# A nanobody against an ArsR/SmtB family transcription factor

The surface our nanobody covered ran from a helix, across a pair of strands, to an acidic patch beside the target's N-terminus. That target was a metalloregulator of the ArsR/SmtB transcription factor family, from Actinomycetota.

Target sequence: MNDADAVFAALADGTRRELLRAIATSGPTTATQLASTRHITRQAVAKHLSVLSDAGLVSGHRDGREVRFHADTEPLAAAREWIDATGAAWDRRLGRLRDLLNGPE

Starting nanobody: QLQLVESGGGLVQPGGSLRLSCEASGFVLRINKMGWYRQAPGKQRELVAFIRRFGSTNYADSVKGRFTISRDNAKNTVYLQMNSLRPEDTAIYYCAAEQQVGMTADDYWGKGTPVTVSS

Backbone model:
Amino acid sequence: MNDADAVFAALADGTRRELLRAIATSGPTTATQLASTRHITRQAVAKHLSVLSDAGLVSGHRDGREVRFHADTEPLAAAREWIDATGAAWDRRLGRLRDLLNGPE
Amino acid sequence: QLQLVESGGGLVQPGGSLRLSCEASGFVLRINKMGWYRQAPGKQRELVAFIRRFGSTNYADSVKGRFTISRDNAKNTVYLQMNSLRPEDTAIYYCAAEQQVGMTADDYWGKGTPVTVSS
């Protein structure tokens, strides 16, 4: 699975997108804290964090006896590059159509 | 465990260049980022540069434009090209890596390689 595929798969789930946003905006936090304000179990949060971690979007760092999860948005670059490349190919096709309609004057 | 071995340090005149290397070996899994810190005598250890798993780089303001970090993924090795060296760059340079194991990441440090910039 390439880097963009891993990111798209990890973010296909709405809960995972919300968890990533929460970690990115609120700073390092624990699975327990994330679960405490949501209608899902700590175990469900841990499963989501595992998928995000496999994609490189979060990582846990030990702080005493607890693990605090940090967001890392660098892997989003692979997904962004795919989106941009697809859009650029589309823009080039639109540019050719525009040139045909307006002529080389 | 993950082991980091630095090389390339030494004595150089101001304005000169050095290239540091750091090879990760041993039990290598997923390295989230890898790079260089430095510590001058009597000073706190400070970030110099790092490169992240997906290729983005970060530099301390004091070295931007003079230092370049690069990576050879096939060799699990990062390089620090240090140009236009100044006496204030004198320090022990430590390779550091953050390795992901499961959902957690741990920091690993090399033993350091000394760099002296002196006329």

Every structure here, and every verdict on binding, was computed rather than measured. At the outset, the binder's CDR1 met target S53 and D54, CDR2 gathered around target E74, and CDR3 lay along the strand carrying target G60 and H61. Each step changed the best design so far, which I'll call the parent. Residues are numbered sequentially along each chain, not by an antibody scheme.

Step 1. In the model, R53S+F54L rendered the binder less sticky toward the target. In CDR2, R53 had only grazed the target, whereas F54 had rested against target D3, E74 and P75, with a backbone hydrogen bond to E74. The variant could not be placed reliably. Losing the aromatic ring may have mattered, but the two substitutions came together, so neither could take the blame alone. The starting design remained the parent.

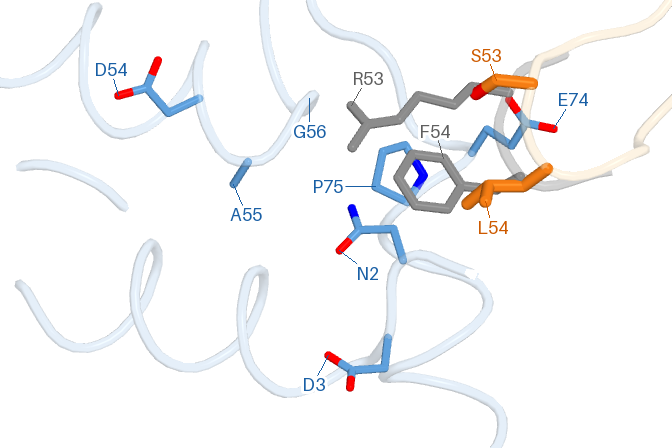
R53S+F54L near target D3, D54, E74 and P75, with old side chains in gray, new ones in orange and target residues in blue. These views use one predicted model apiece and draw its polar contacts as dashes; only those that persist from model to model count as bonds in the text.

Step 2. When E98R+G102N went into CDR3, predicted affinity rose sharply. Binder E98 had touched and hydrogen-bonded to target H61, while R98 formed a salt bridge with target D72. Binder G102 had skimmed target S53, and N102 found no lasting partner. The whole binder also shifted: its R30 and K33 gained salt bridges to target D54 and D72 respectively, its F50 settled against target E74, and its R52 let go of target D72. Swapping a negative charge for a positive one plausibly suited this acidic patch, though the step did not separate the two substitutions. Both were carried forward.

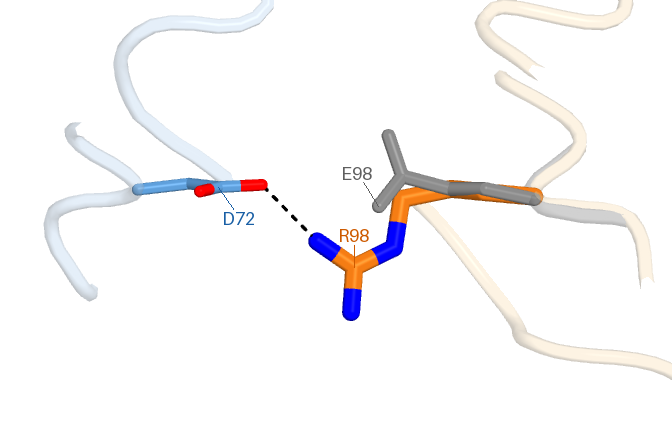
E98R and target D72, with the old binder laid onto the new pose.

Step 3. M103Q presumably made the binder inferior to the parent, and was dropped. In CDR3, M103 had nestled against target L49, S50, S53 and F69. Glutamine kept most of that, along with the backbone hydrogen bond to target G60, but lost L49. A polar amide was probably a poorer match than methionine for the greasy leucine and phenylalanine there.

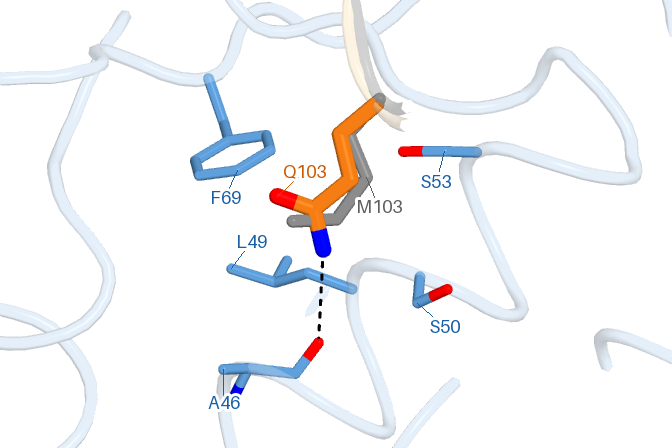
M103Q among target A46, L49, S50, S53 and F69.

Step 4. Owing to R98Y, the modelled complex weakened greatly, so the parent stayed. Binder R98 had paired with target D72, and with tyrosine there, no dependable arrangement emerged. Tyrosine can donate a hydrogen bond but has no positive charge, which suggested that the charge pairing mattered.

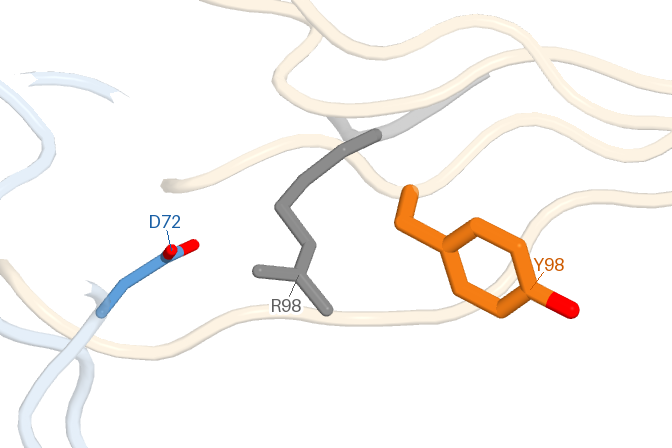
R98Y beside target D72.

Step 5. The calculation placed R53S, on its own, far below the parent, and it was set aside. In the shifted pose, binder R53 had hydrogen-bonded through its backbone to target D3, and also bonded to the backbone of target D54. The variant's position was uncertain, but serine was probably too short to reach D54 as arginine had.

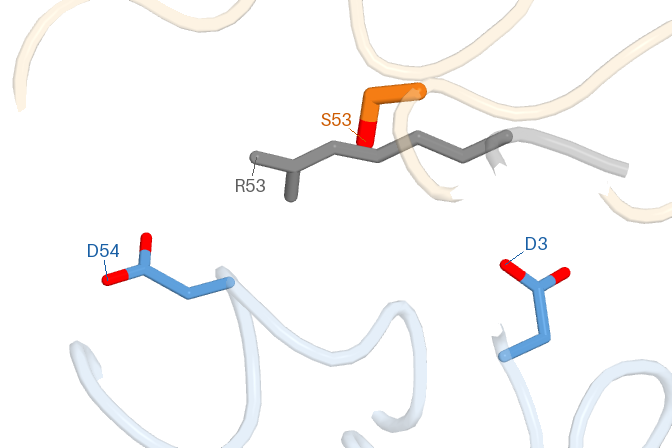
R53S with target D3 and D54.

Step 6. The S56K variant was predicted to be a much worse binder than the parent, and was not kept. In CDR2, S56 had sat snugly against target D3, hydrogen-bonding through both backbone and side chain. The lysine variant had no clear placement. A positive charge might look attractive beside an aspartate, but this spot seemed to need the small hydroxyl.

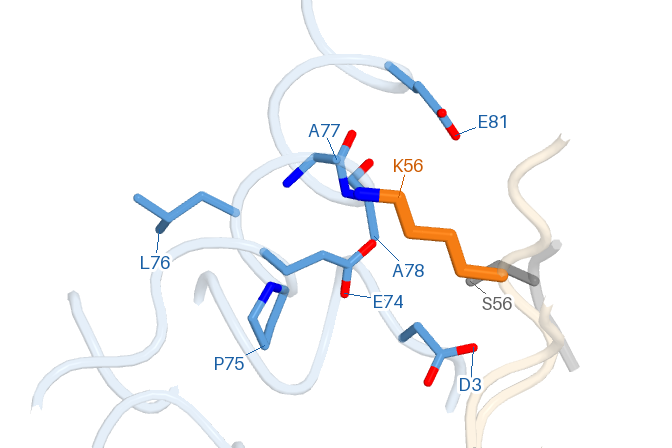
S56K laid onto the parent's pose, near target D3, E74, A78 and E81.

Step 7. T57N rendered the modelled binder far less sticky, and the parent stood. This CDR2 threonine had only brushed target E81, and the variant gave no trustworthy structure, so the contacts did not explain the loss. Perhaps the branched threonine helped hold the loop in shape.

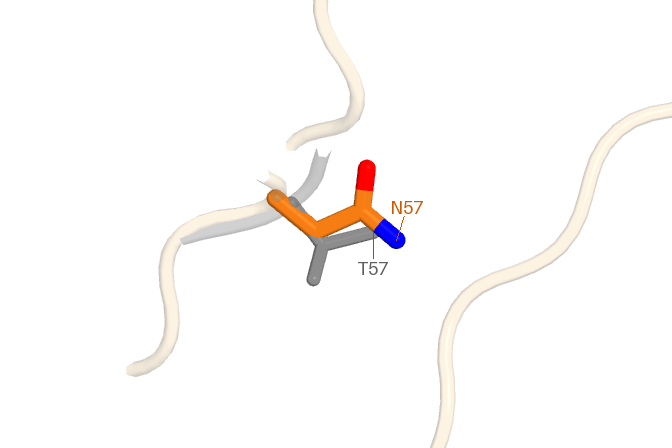
T57N, with no target residue close enough to be drawn.

Step 8. With F54N in the binder, expected affinity fell steeply, and phenylalanine stayed. Binder F54 had by now been lying across target M1, N2, D3 and A6, its backbone bonded to D3. The variant could not be positioned with confidence. A small, polar asparagine presumably could not replace the broad face that the ring offered the target's N-terminus.

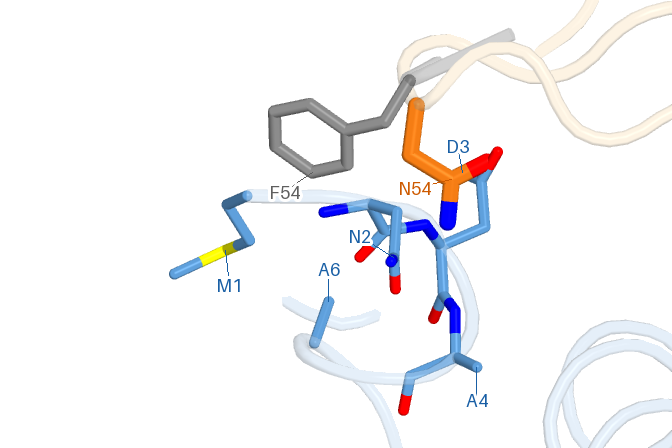
F54N laid onto the parent's pose, with target M1, N2, D3, A4 and A6.

Step 9. In terms of predicted binding, R52Y made the design far inferior to the parent, and it went no further. In CDR2, R52 had leaned on target D3 and formed a salt bridge with target E74. Tyrosine still touched and hydrogen-bonded to E74, but binder F50 and N58 both lost their contacts with it. Binder A105 gained a backbone bond to target G60, which apparently could not make up for the looser hold on that glutamate.

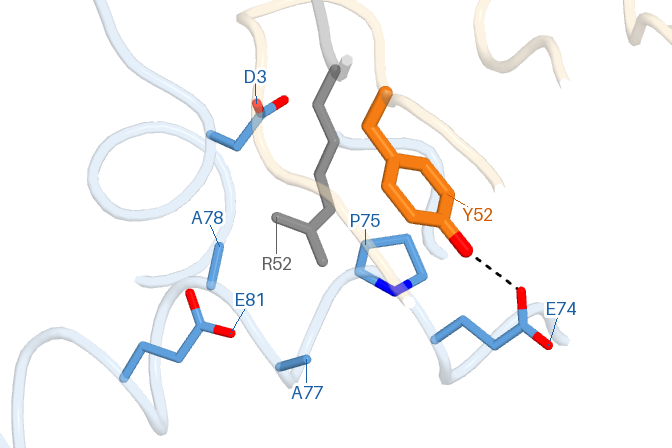
R52Y among target D3, E74, A78 and E81.

Step 10. With N32Y, the computed complex weakened severely, leaving the parent in place. In CDR1, N32 had made only glancing contact with target G56, and the variant found no convincing fit. The ring may have been too bulky, but so faint a contact gave little to go on.

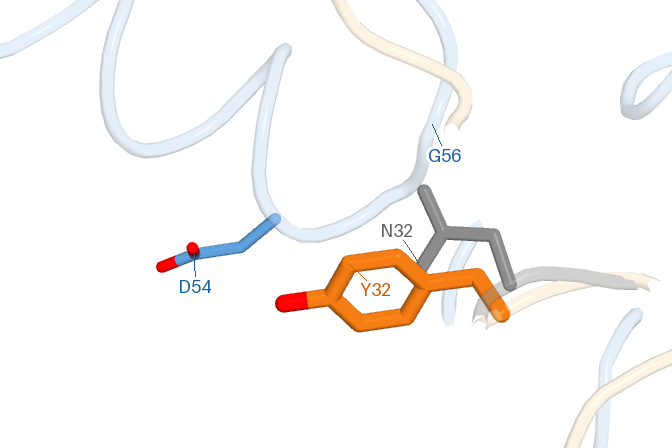
N32Y laid onto the parent's pose, near target D54 and G56.

Step 11. The prediction put F50Y+R53Y far below the parent, and neither was retained. Binder F50 had pressed against target E74, while binder R53 had linked target D3 and D54. Where the variant sat was unclear. Replacing R53 had already been costly in step 5, so the effect of the extra hydroxyl at position 50 remained unknown.

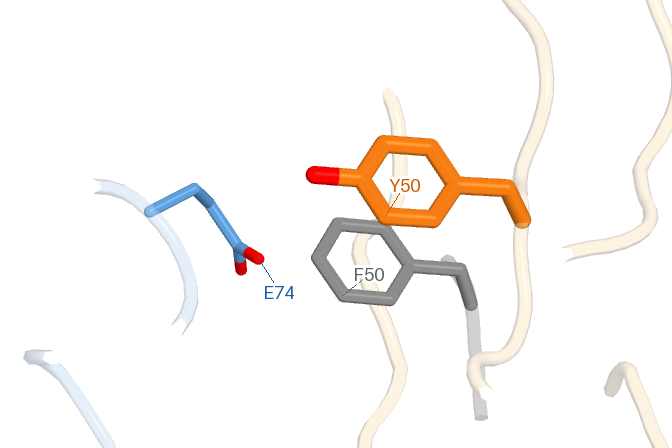
F50Y beside target E74.

Step 12. The K33H variant was predicted to be a better binder than the parent. In CDR1, K33 had formed a salt bridge with target D72, yet histidine made no consistent contact at all. Elsewhere, binder R30 gained packing and a hydrogen bond to the backbone of target D54, and the backbone of binder A105 bonded to target S59. Meanwhile, binder N58 lost its bond to target E74, and binder M103 slipped off target L49. These trades did not clearly explain the gain, though with binder R98 already serving D72, the lysine may have been dispensable. This variant became the parent.

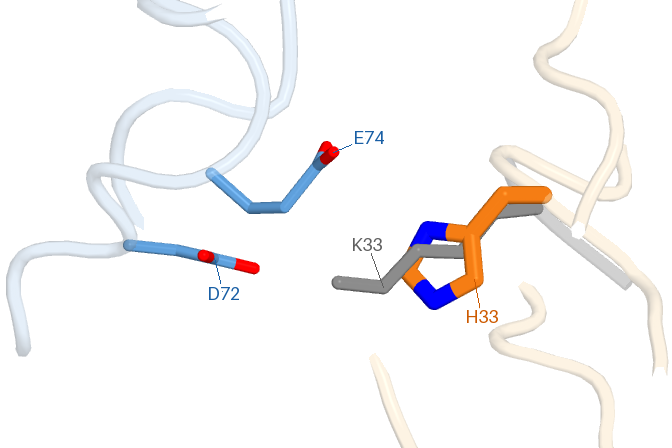
K33H near target D72 and E74.

Step 13. N58R rendered the binder stickier in the model. At the end of CDR2, N58 had scarcely reached target E74, whereas the longer arginine formed a salt bridge with it. Binder M103 also regained target L49. The new arginine came close to the like charge of target R80, but the gains seemed to outweigh that repulsion, and N58R was carried forward.

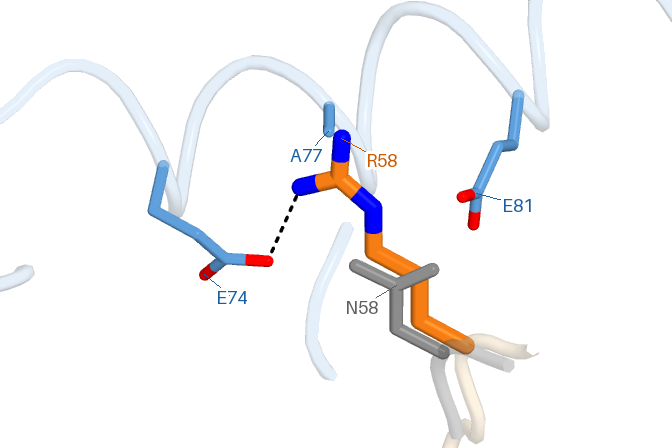
N58R with target E74, A77 and E81.

Step 14. When R98L went into the binder, computed affinity dropped a long way, so arginine stayed. Leucine could not reproduce the salt bridge to target D72, and no reliable complex emerged. Together with step 4, this suggested that neither aromatic nor aliphatic bulk could stand in for the charge.

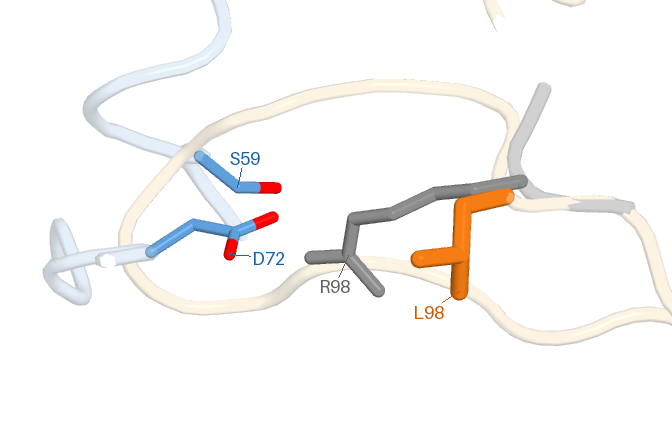
R98L laid onto the parent's pose, near target S59 and D72.

Step 15. F54Y left the binder about on par with the parent in predicted binding. Tyrosine still covered target M1, N2 and D3 and kept the backbone bond to D3, although contact with target A6 disappeared. Either aromatic ring appeared to serve, and with no clear gain the parent was unchanged.

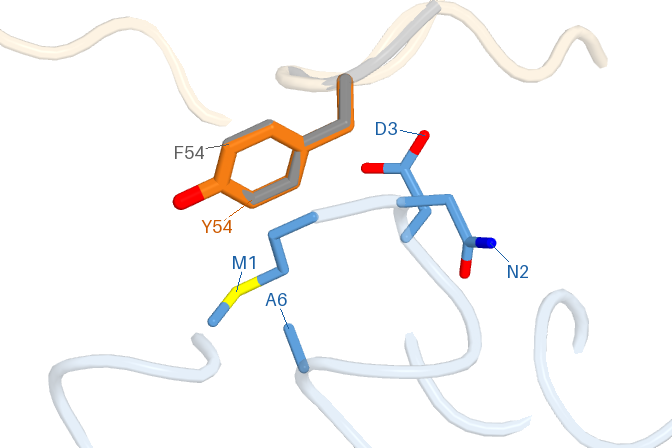
F54Y with target M1, N2, D3 and A6.

Step 16. Owing to F54N, now tried in the newer parent, the modelled complex again weakened greatly. The ring had still been covering target M1, N2, D3 and A6, and without it the binder's placement became doubtful. The intervening substitutions apparently had not made it expendable, and F54 remained.

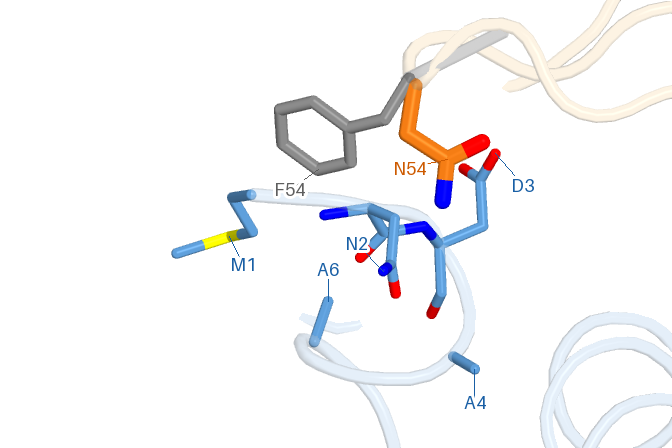
F54N laid onto the newer parent's pose, with target M1, N2, D3, A4 and A6.

Step 17. The calculation ranked S56I far below the parent, and it was discarded. Isoleucine removed the hydroxyl that had bonded to target D3, and the variant's contacts could not be established. Both a charged and a greasy replacement had now fared badly, consistent with a tight site suited to a small hydrogen-bond donor.

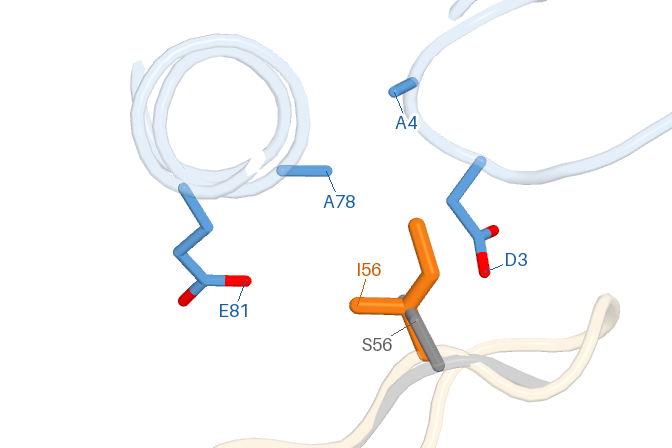
S56I laid onto the parent's pose, near target D3, A4, A78 and E81.

Step 18. The N32R+R52N variant was expected to be a much worse binder than the parent, and was not adopted. Binder N32 had hardly met target G56, but binder R52 had formed salt bridges with target E74 and E81 while resting on D3 and A78. No credible arrangement emerged for the variant. Losing those bridges was a plausible cause, although both positions had proved sensitive on their own.

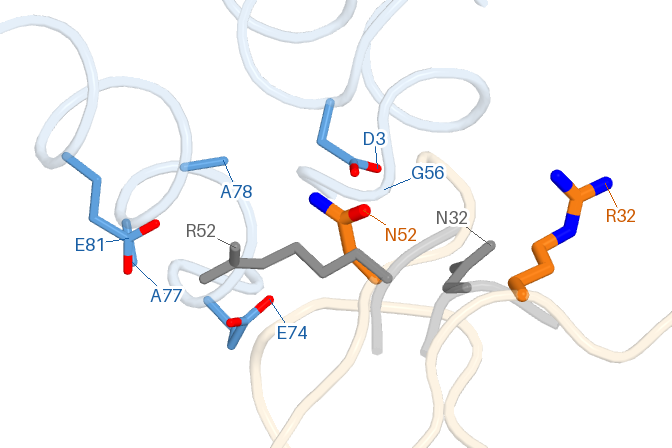
N32R+R52N laid onto the parent's pose, near target D3, G56, E74, A78 and E81.

The best design overall was therefore the one from step 13. It carried K33H+N58R+E98R+G102N, ranked far above the start, and had a confidently predicted interface.

Final nanobody: QLQLVESGGGLVQPGGSLRLSCEASGFVLRINHMGWYRQAPGKQRELVAFIRRFGSTRYADSVKGRFTISRDNAKNTVYLQMNSLRPEDTAIYYCAARQQVNMTADDYWGKGTPVTVSS

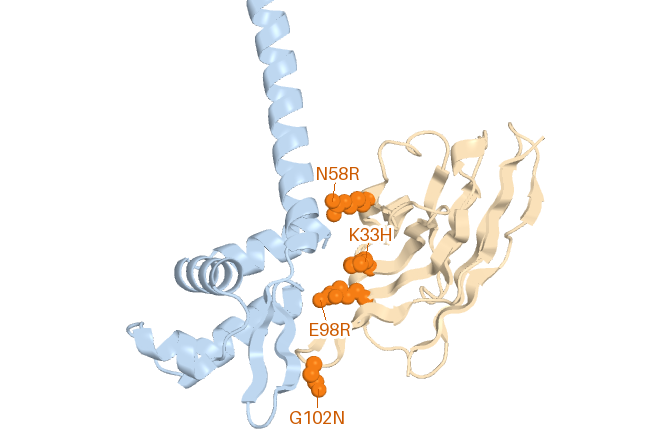
The whole final complex, with the target in pale blue, the binder in pale orange and the side chains that differ from the start as orange spheres.

So what did this target want from a binder? The predictions favored well-placed arginines facing its acidic patch: binder R98 at target D72, binder R52 at target E74 and E81, and binder R58 at target E74. At the target's N-terminus, they favored an aromatic ring at binder position 54 and a small serine at 56, with the CDR2 backbone hydrogen-bonding to target D3. Arginine was also preferred to serine at binder position 53. In CDR3, they favored hydrophobic M103 against target L49 and F69, with backbone bonds along target S59 to H61. Binder R30 and Q100 completed the interface at target D54 and S53.

The predictions argued against neutral replacements for binder R52 or R98, polar amides at 54 or 103, and larger side chains at 56. They also counseled care with binder N32 and T57, despite their faint contacts. Even positive charge was favored only in particular places, since lysine lost to serine at 56 and to histidine at 33.